# Side-chain changes in a nanobody against a Treponema pedis DUF3343 protein

The site on the DUF3343 domain-containing protein of Treponema pedis poses a mixed chemical problem. A helix and its neighbouring loops interleave charged and amide side chains with small nonpolar patches, so a binder must cover the latter without leaving polar groups buried and unpaired.

Target sequence: MNTEVFAIFSFSSSHYAIAAEIAVKGKEEARLIPLPPEISAGCGLVLRVKEDAVKNTAELLNGAEIPYEEIYKLTVENKKRIAEKYDLL

Starting nanobody (VHH): QVQLVESGGGLVQAGGSLRLSCGASGTDISDYAMGWYRQASGKQRELVASITSYGNTYYADSVKGRFTISRDNAKNTVYLQMNSLKPEDTAVYYCKAWRLRGSGYAPYWGQGTQVTVSS

Co-folded model of the target and the binder:
Amino acid sequence: MNTEVFAIFSFSSSHYAIAAEIAVKGKEEARLIPLPPEISAGCGLVLRVKEDAVKNTAELLNGAEIPYEEIYKLTVENKKRIAEKYDLL
Amino acid sequence: QVQLVESGGGLVQAGGSLRLSCGASGTDISDYAMGWYRQASGKQRELVASITSYGNTYYADSVKGRFTISRDNAKNTVYLQMNSLKPEDTAVYYCKAWRLRGSGYAPYWGQGTQVTVSS
Repeated sequence: MNTEVFAIFSFSSSHYAIAAEIAVKGKEEARLIPLPPEISAGCGLVLRVKEDAVKNTAELLNGAEIPYEEIYKLTVENKKRIAEKYDLL
Repeated sequence: QVQLVESGGGLVQAGGSLRLSCGASGTDISDYAMGWYRQASGKQRELVASITSYGNTYYADSVKGRFTISRDNAKNTVYLQMNSLKPEDTAVYYCKAWRLRGSGYAPYWGQGTQVTVSS
């Protein structure tokens, strides 16, 4: 049974998503991916990072003043995906 | 209450170096991200460098390779080593501390220290 957990940062525009990827490049393993339909039927780019990188990623984006809208937990188990809103401490 | 106090600013000739310090009180900075921002006269404030609570650094392109941010959590202090200074680096430099609580963040700012680079 393979379970992977990621965090997804959403943005109001693709420009912010691209800036976010640049800000974390070389610091965290991160990828821009299409907005998962499990979160919203809309279009766009989101930033995916590993779950343990959420705090560091948020700190980097806040420091660079790159606004994000929401953070989601994306759980991938046996090729199925579940997205749920992420609570930060 | 959290307070940040910058020091180390001053007048320096182009090509010279300065080290800025930001001493924190009222909290332990080990759980905070820290950063340096600057505002030149008539310009918008801009990020210079940041360091996360995990130690990851980020630099503006205009200072990369010349400036180094570091933190000493035991002394509750963050530093900005500024080398190869240019007149364009002239600005008031501000220290900022932030951390996440729930879905937001609550930054603290210092009062600023003037850096003036003469040609």

Numbering is sequential along each chain, not by an antibody scheme. All structures and binding effects here are computed predictions, not measurements. Each mutant alters the current lead, the best binder so far, beginning with the starting nanobody.

## 1. Ala33Leu and Ser53His

Per the model, Ala33Leu with Ser53His probably impairs recognition of the target severely. In the current lead, binder Ala33 rests against target Glu59, which binder Ser53 hydrogen-bonds through both backbone and side chain. The mutant cannot be placed reliably; either larger residue may crowd the glutamate.

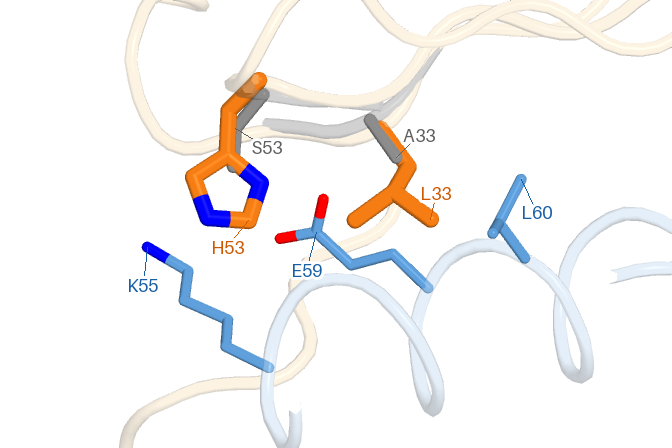
Ala33Leu and Ser53His overlaid on the earlier pose, with old side chains gray, new ones orange, and target Lys55, Glu59 and Leu60 blue. In every panel, a dashed line is a polar contact in that particular model; only those that persist from model to model count as bonds in the text.

## 2. Tyr58Ile

With Tyr58Ile installed, the nanobody is predicted to be a far superior binder and becomes the current lead. This CDR2 position trades contact with target Ala23 for contact with target Leu60. Pairing two aliphatic side chains plausibly improves the fit in this sequence background.

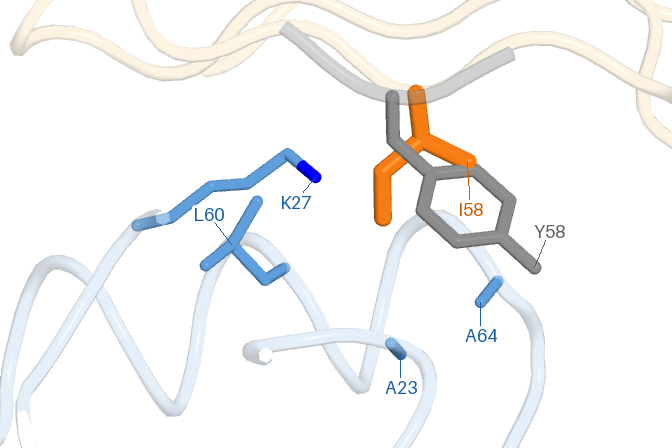
Tyr58Ile beside target Ala23, Lys27, Leu60 and Ala64.

## 3. Tyr54Ile

Against the current lead, the Tyr54Ile mutant is expected to bind much more weakly. Binder Tyr54, in CDR2, lies against target Lys55 and Asn56, and no dependable pose emerges after the change. The loop, as it stands here, may rely on the ring's broad surface.

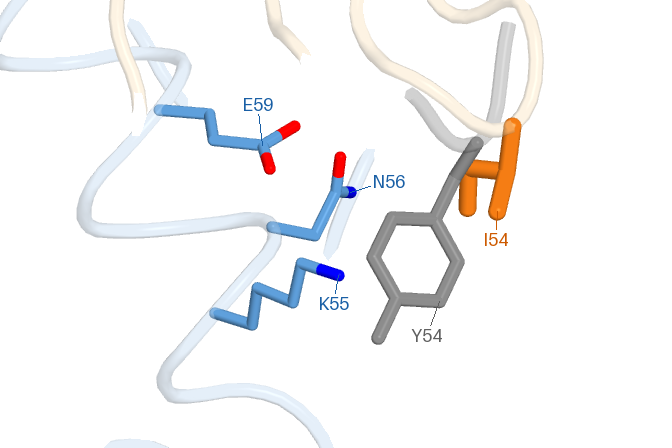
Tyr54Ile overlaid on the earlier pose, near target Lys55, Asn56 and Glu59.

## 4. Asp31Met and Leu100Ala

The model suggests that Asp31Met with Leu100Ala greatly impairs recognition. Methionine cannot keep the salt bridge from CDR1 Asp31 to target Lys55, and alanine lacks the reach of CDR3 Leu100 toward target Ala58 and Leu88. Either loss could matter, and the mutant's placement is uncertain.

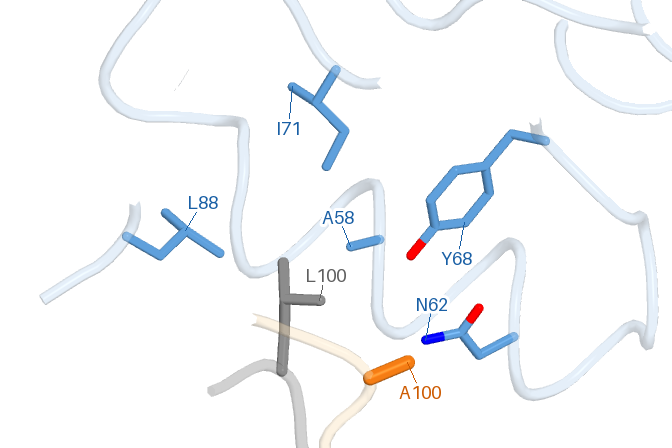
Leu100Ala overlaid on the earlier pose, near target Ala58, Asn62 and Leu88.

## 5. Ala33Asn, Ser53Lys and Leu100Tyr

With Ala33Asn, Ser53Lys and Leu100Tyr installed, the nanobody is modelled as a far inferior binder. The changes enlarge two small residues facing target Glu59 and the leucine touching target Ala58 and Leu88. Lysine could in principle pair with the glutamate, but no reliable complex results, perhaps because of crowding.

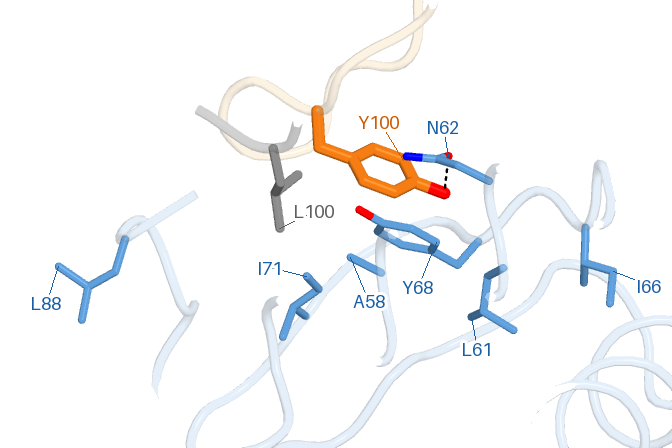
Leu100Tyr among target Ala58, Asn62, Tyr68 and Leu88.

## 6. Ala33Arg and Ile58Val

Relative to the current lead, the mutant carrying Ala33Arg and Ile58Val has much weaker predicted binding. Arginine replaces a methyl group beside target Glu59, while valine shortens the side chain touching target Leu60. The pose is unresolved. Bulk at binder position 33 may outweigh any charge attraction, although that change is not isolated.

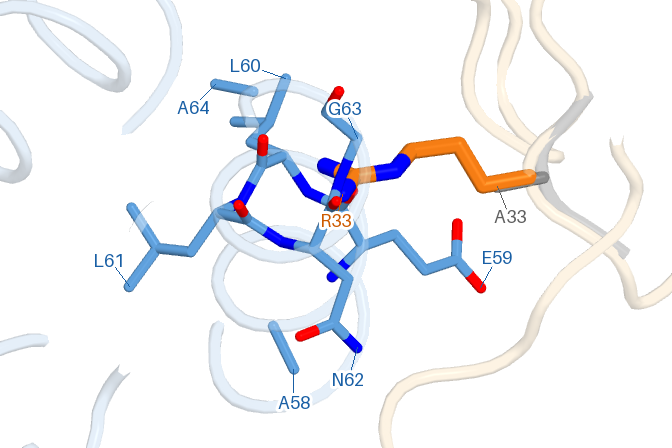
Ala33Arg overlaid on the earlier pose, near target Glu59, Leu60 and Gly63.

## 7. Asp31Tyr and Asn56Gln

Per the model, Asp31Tyr with Asn56Gln probably impairs recognition sharply. The first change removes the charge paired with target Lys55. The second lengthens binder Asn56, which touches target Lys27 and hydrogen-bonds to target Asn56. A longer amide may overshoot its partner, but there is no trustworthy pose to check.

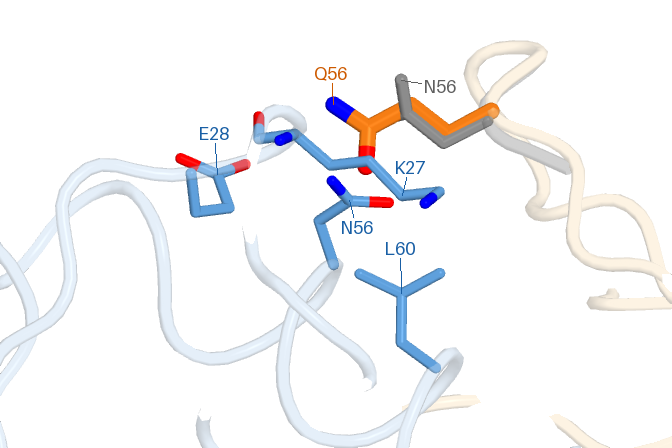
Asn56Gln overlaid on the earlier pose, near target Lys27, Glu28 and Asn56.

## 8. Ile58Tyr, Arg99Leu and Tyr105Ser

With Ile58Tyr, Arg99Leu and Tyr105Ser in place, a far inferior binder is expected. Binder position 58 shifts from target Leu60 to Ala64. In CDR3, Ser105 loses the tyrosine's contact with target Asn62, while position 99 makes no persistent contact either way. Binder Tyr37 and Trp98 also lose hydrogen bonds to the target backbone, losses that a new bond from binder Ser50 to target Gly63 apparently does not offset.

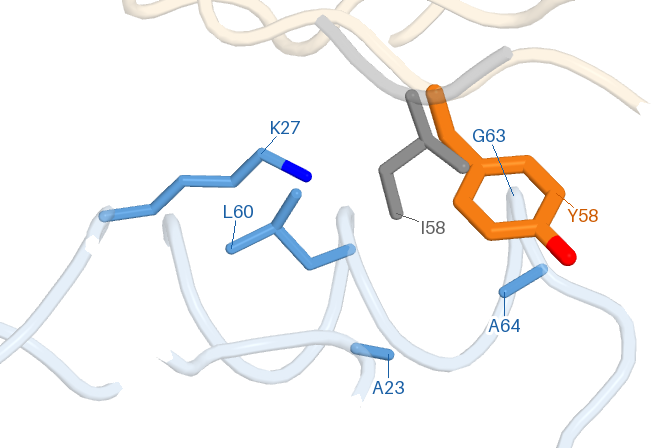
Ile58Tyr beside target Ala23, Leu60 and Ala64.

## 9. Tyr54Thr and Asn56Phe

Compared with the current lead, the mutant with Tyr54Thr and Asn56Phe is computed to bind far more weakly. Threonine offers less surface to target Lys55 and Asn56, and a phenylalanine side chain cannot hydrogen-bond to the latter. Either could explain the lack of a well-defined complex.

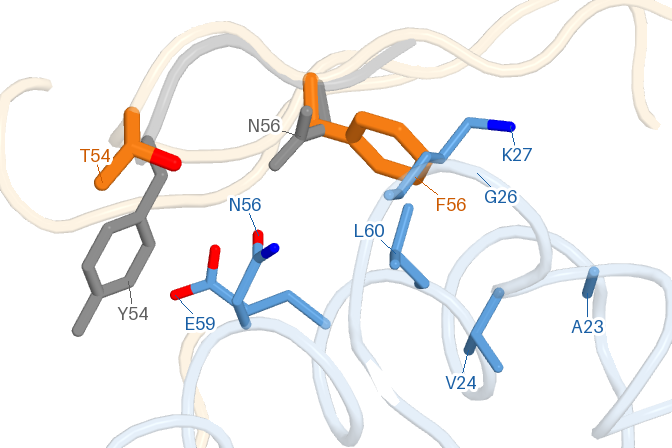
Tyr54Thr and Asn56Phe overlaid on the earlier pose, near target Lys27, Asn56 and Leu60.

## 10. Tyr32Asn, Asn56Asp and Ala106Glu

Per the model, combining Tyr32Asn, Asn56Asp and Ala106Glu probably enhances recognition, and this mutant becomes the current lead. Binder Asp56 still touches target Lys27 and hydrogen-bonds to target Asn56. Its charge may suit the lysine, although target Glu28 is also close. Binder positions 32 and 106 have no lasting target contact before or after.

Elsewhere, binder Ile58 gains target Ala64, but binder Asp31 loses its salt bridge and framework Tyr37 and Leu47 release target Gly63. These contacts do not clearly explain the gain or assign it to one change.

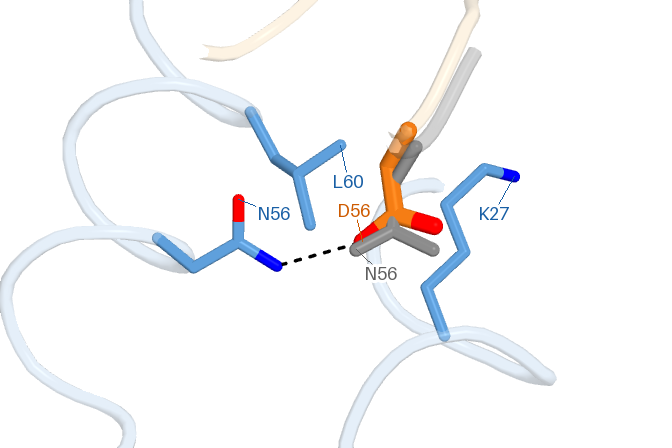
Asn56Asp beside target Lys27, Asn56 and Leu60.

## 11. Tyr54Met, Gly102Leu and Tyr105Ile

With Tyr54Met, Gly102Leu and Tyr105Ile installed, the nanobody is predicted to be a roughly equivalent binder, so the current lead stays. Binder Met54 keeps target Asn56 but loses Lys55, and binder Ile105 keeps target Asn62 but loses Ala58 and Leu88. In possible compensation, binder Leu102 settles against target Leu89, which glycine only grazes, and binder Lys96 gains a hydrogen bond to target Asn62.

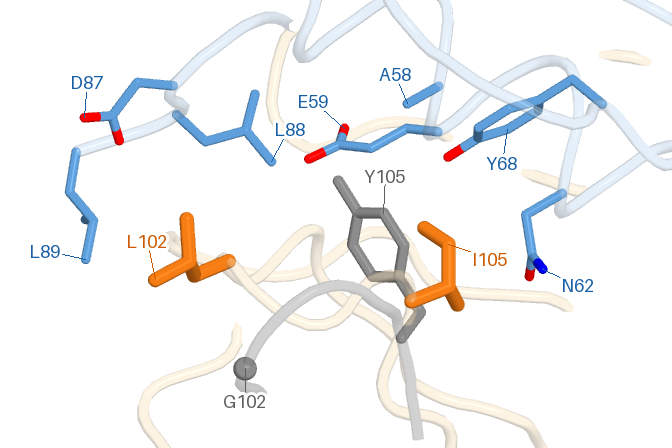
Tyr105Ile and Gly102Leu near target Ala58, Asn62, Leu88 and Leu89.

## 12. Tyr105Arg

Against the current lead, the Tyr105Arg mutant is expected to bind much more weakly. Binder Tyr105 covers target Ala58, Asn62 and Leu88, whereas arginine contacts and hydrogen-bonds to target Tyr68. That bond seems a poor exchange for a large, uncharged side chain over a partly nonpolar patch.

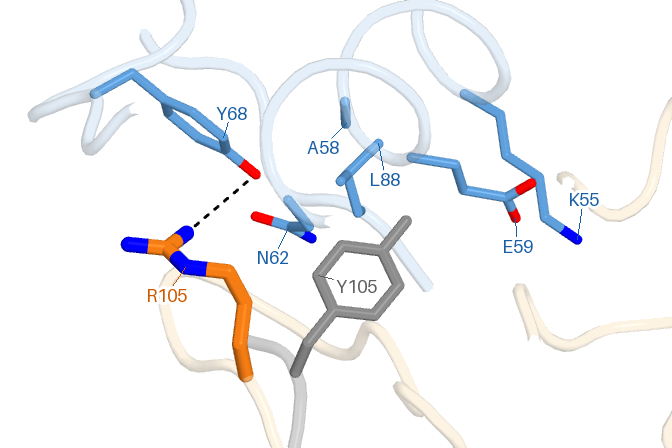
Tyr105Arg near target Ala58, Asn62, Tyr68 and Leu88.

## 13. Tyr54Ile and Ile58Tyr

The model indicates that Tyr54Ile with Ile58Tyr probably enhances recognition, and both changes enter the current lead. Binder Ile54 retains only target Asn56, and binder Tyr58 only target Ala64. However, framework Leu47 now meets target Ala64 and Glu65, and binder Ser50 hydrogen-bonds to the backbone of target Gly63.

Tyr54Ile alone is strongly unfavourable in mutant 3, and mutant 2 favours isoleucine at binder position 58. The reversal suggests that the pairing, or the changes inherited from mutant 10, lets the binder sit differently.

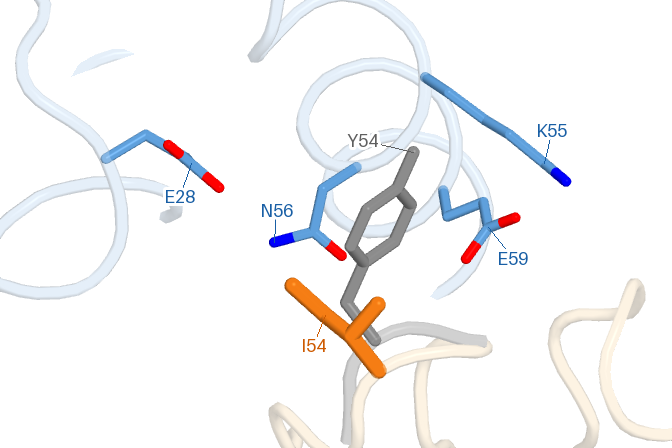
Tyr54Ile near target Glu28, Lys55, Asn56 and Glu59.

## 14. Asp56Glu

With Asp56Glu installed, the nanobody is modelled as a far inferior binder. Glutamate keeps the contact with target Lys27 and the hydrogen bond to target Asn56, reaches target Leu60 and no longer lies close to target Glu28. Binder Thr52 loses its packing against target Asn56. The extra methylene may disturb CDR2, but the contacts hardly explain so large a drop.

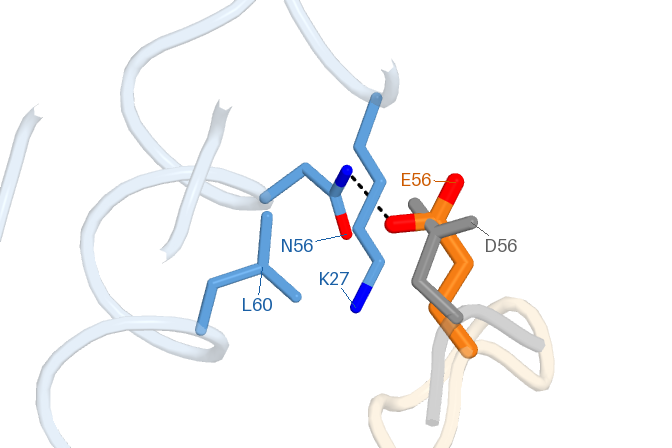
Asp56Glu beside target Lys27, Asn56 and Leu60.

## 15. Thr52Phe and Gly102Phe

Relative to the current lead, the mutant with Thr52Phe and Gly102Phe has far weaker predicted binding. Binder Thr52 hydrogen-bonds to target Asn56 and nestles against it, Glu59 and Leu60, while binder Gly102 just brushes target Leu89. No credible pose is found. A ring probably fits poorly in the threonine's place, though the two changes are not separated.

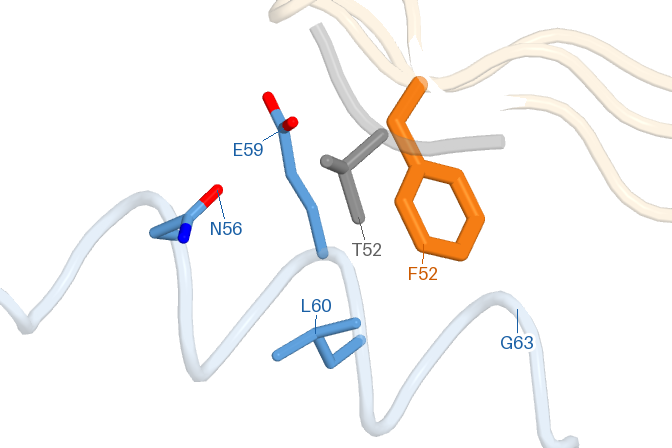
Thr52Phe near target Asn56, Glu59, Leu60 and Gly63.

## 16. Ser50His

Per the model, Ser50His probably impairs recognition severely. Histidine still touches target Gly63, but its hydrogen bond goes to the backbone of target Glu59 instead. Binder Tyr37 loses a hydrogen bond to target Glu65, and binder Leu47 leaves target Ala64 and Glu65, suggesting that the ring pushes the framework away.

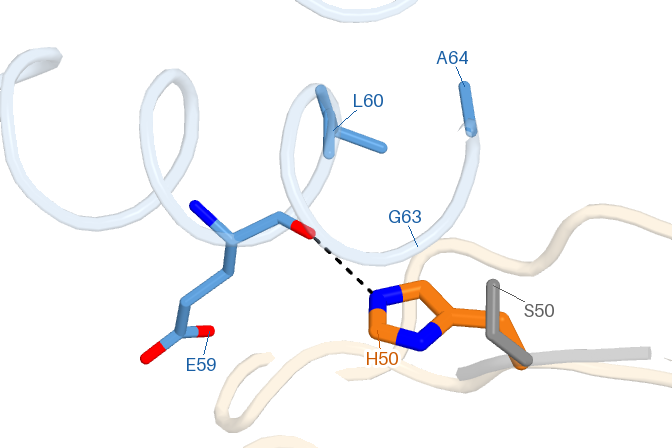
Ser50His beside target Glu59, Leu60, Gly63 and Ala64.

## What the target wants from a binder

The best design is mutant 13, predicted to bind far better than the starting nanobody and with a confidently modelled interface. It carries Tyr32Asn, Tyr54Ile, Asn56Asp and Ala106Glu, with the original Tyr58 restored.

Final sequence: QVQLVESGGGLVQAGGSLRLSCGASGTDISDNAMGWYRQASGKQRELVASITSIGDTYYADSVKGRFTISRDNAKNTVYLQMNSLKPEDTAVYYCKAWRLRGSGYEPYWGQGTQVTVSS

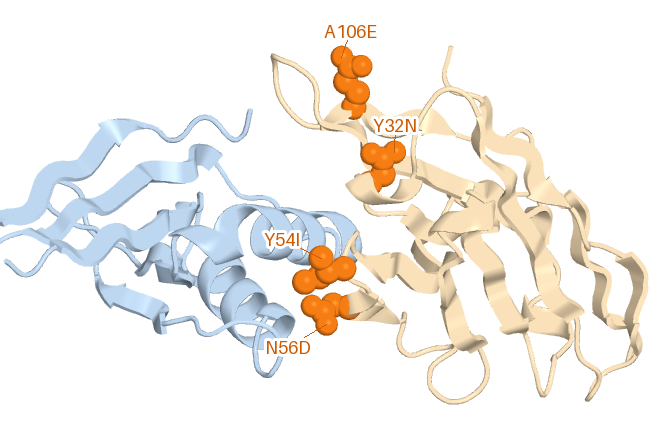
The final complex, with the target pale blue, the binder pale orange and side chains that differ from the start as orange spheres.

The predictions favour small binder residues against the target helix: Ala33 and Ser53 at target Glu59, Thr52 at target Asn56, and Ser50 at target Gly63, with the hydroxyl-bearing residues supplying hydrogen bonds. Binder position 56 suits a short polar side chain, aspartate in the best design, beside target Lys27 and Asn56.

Around this core, they favour larger uncharged residues: binder Leu100 and Tyr105 over the patch formed by target Ala58, Leu88 and Leu89, and framework Tyr37 and Leu47 by target Ala64 and Glu65. Binder positions 54 and 58 are best judged together, since the preference for tyrosine or isoleucine depends on context.

The predictions argue against histidine at binder position 50, glutamate at 56 and arginine at 105. They also disfavour added bulk at binder positions 33, 52 and 53, although that evidence comes only from combined changes.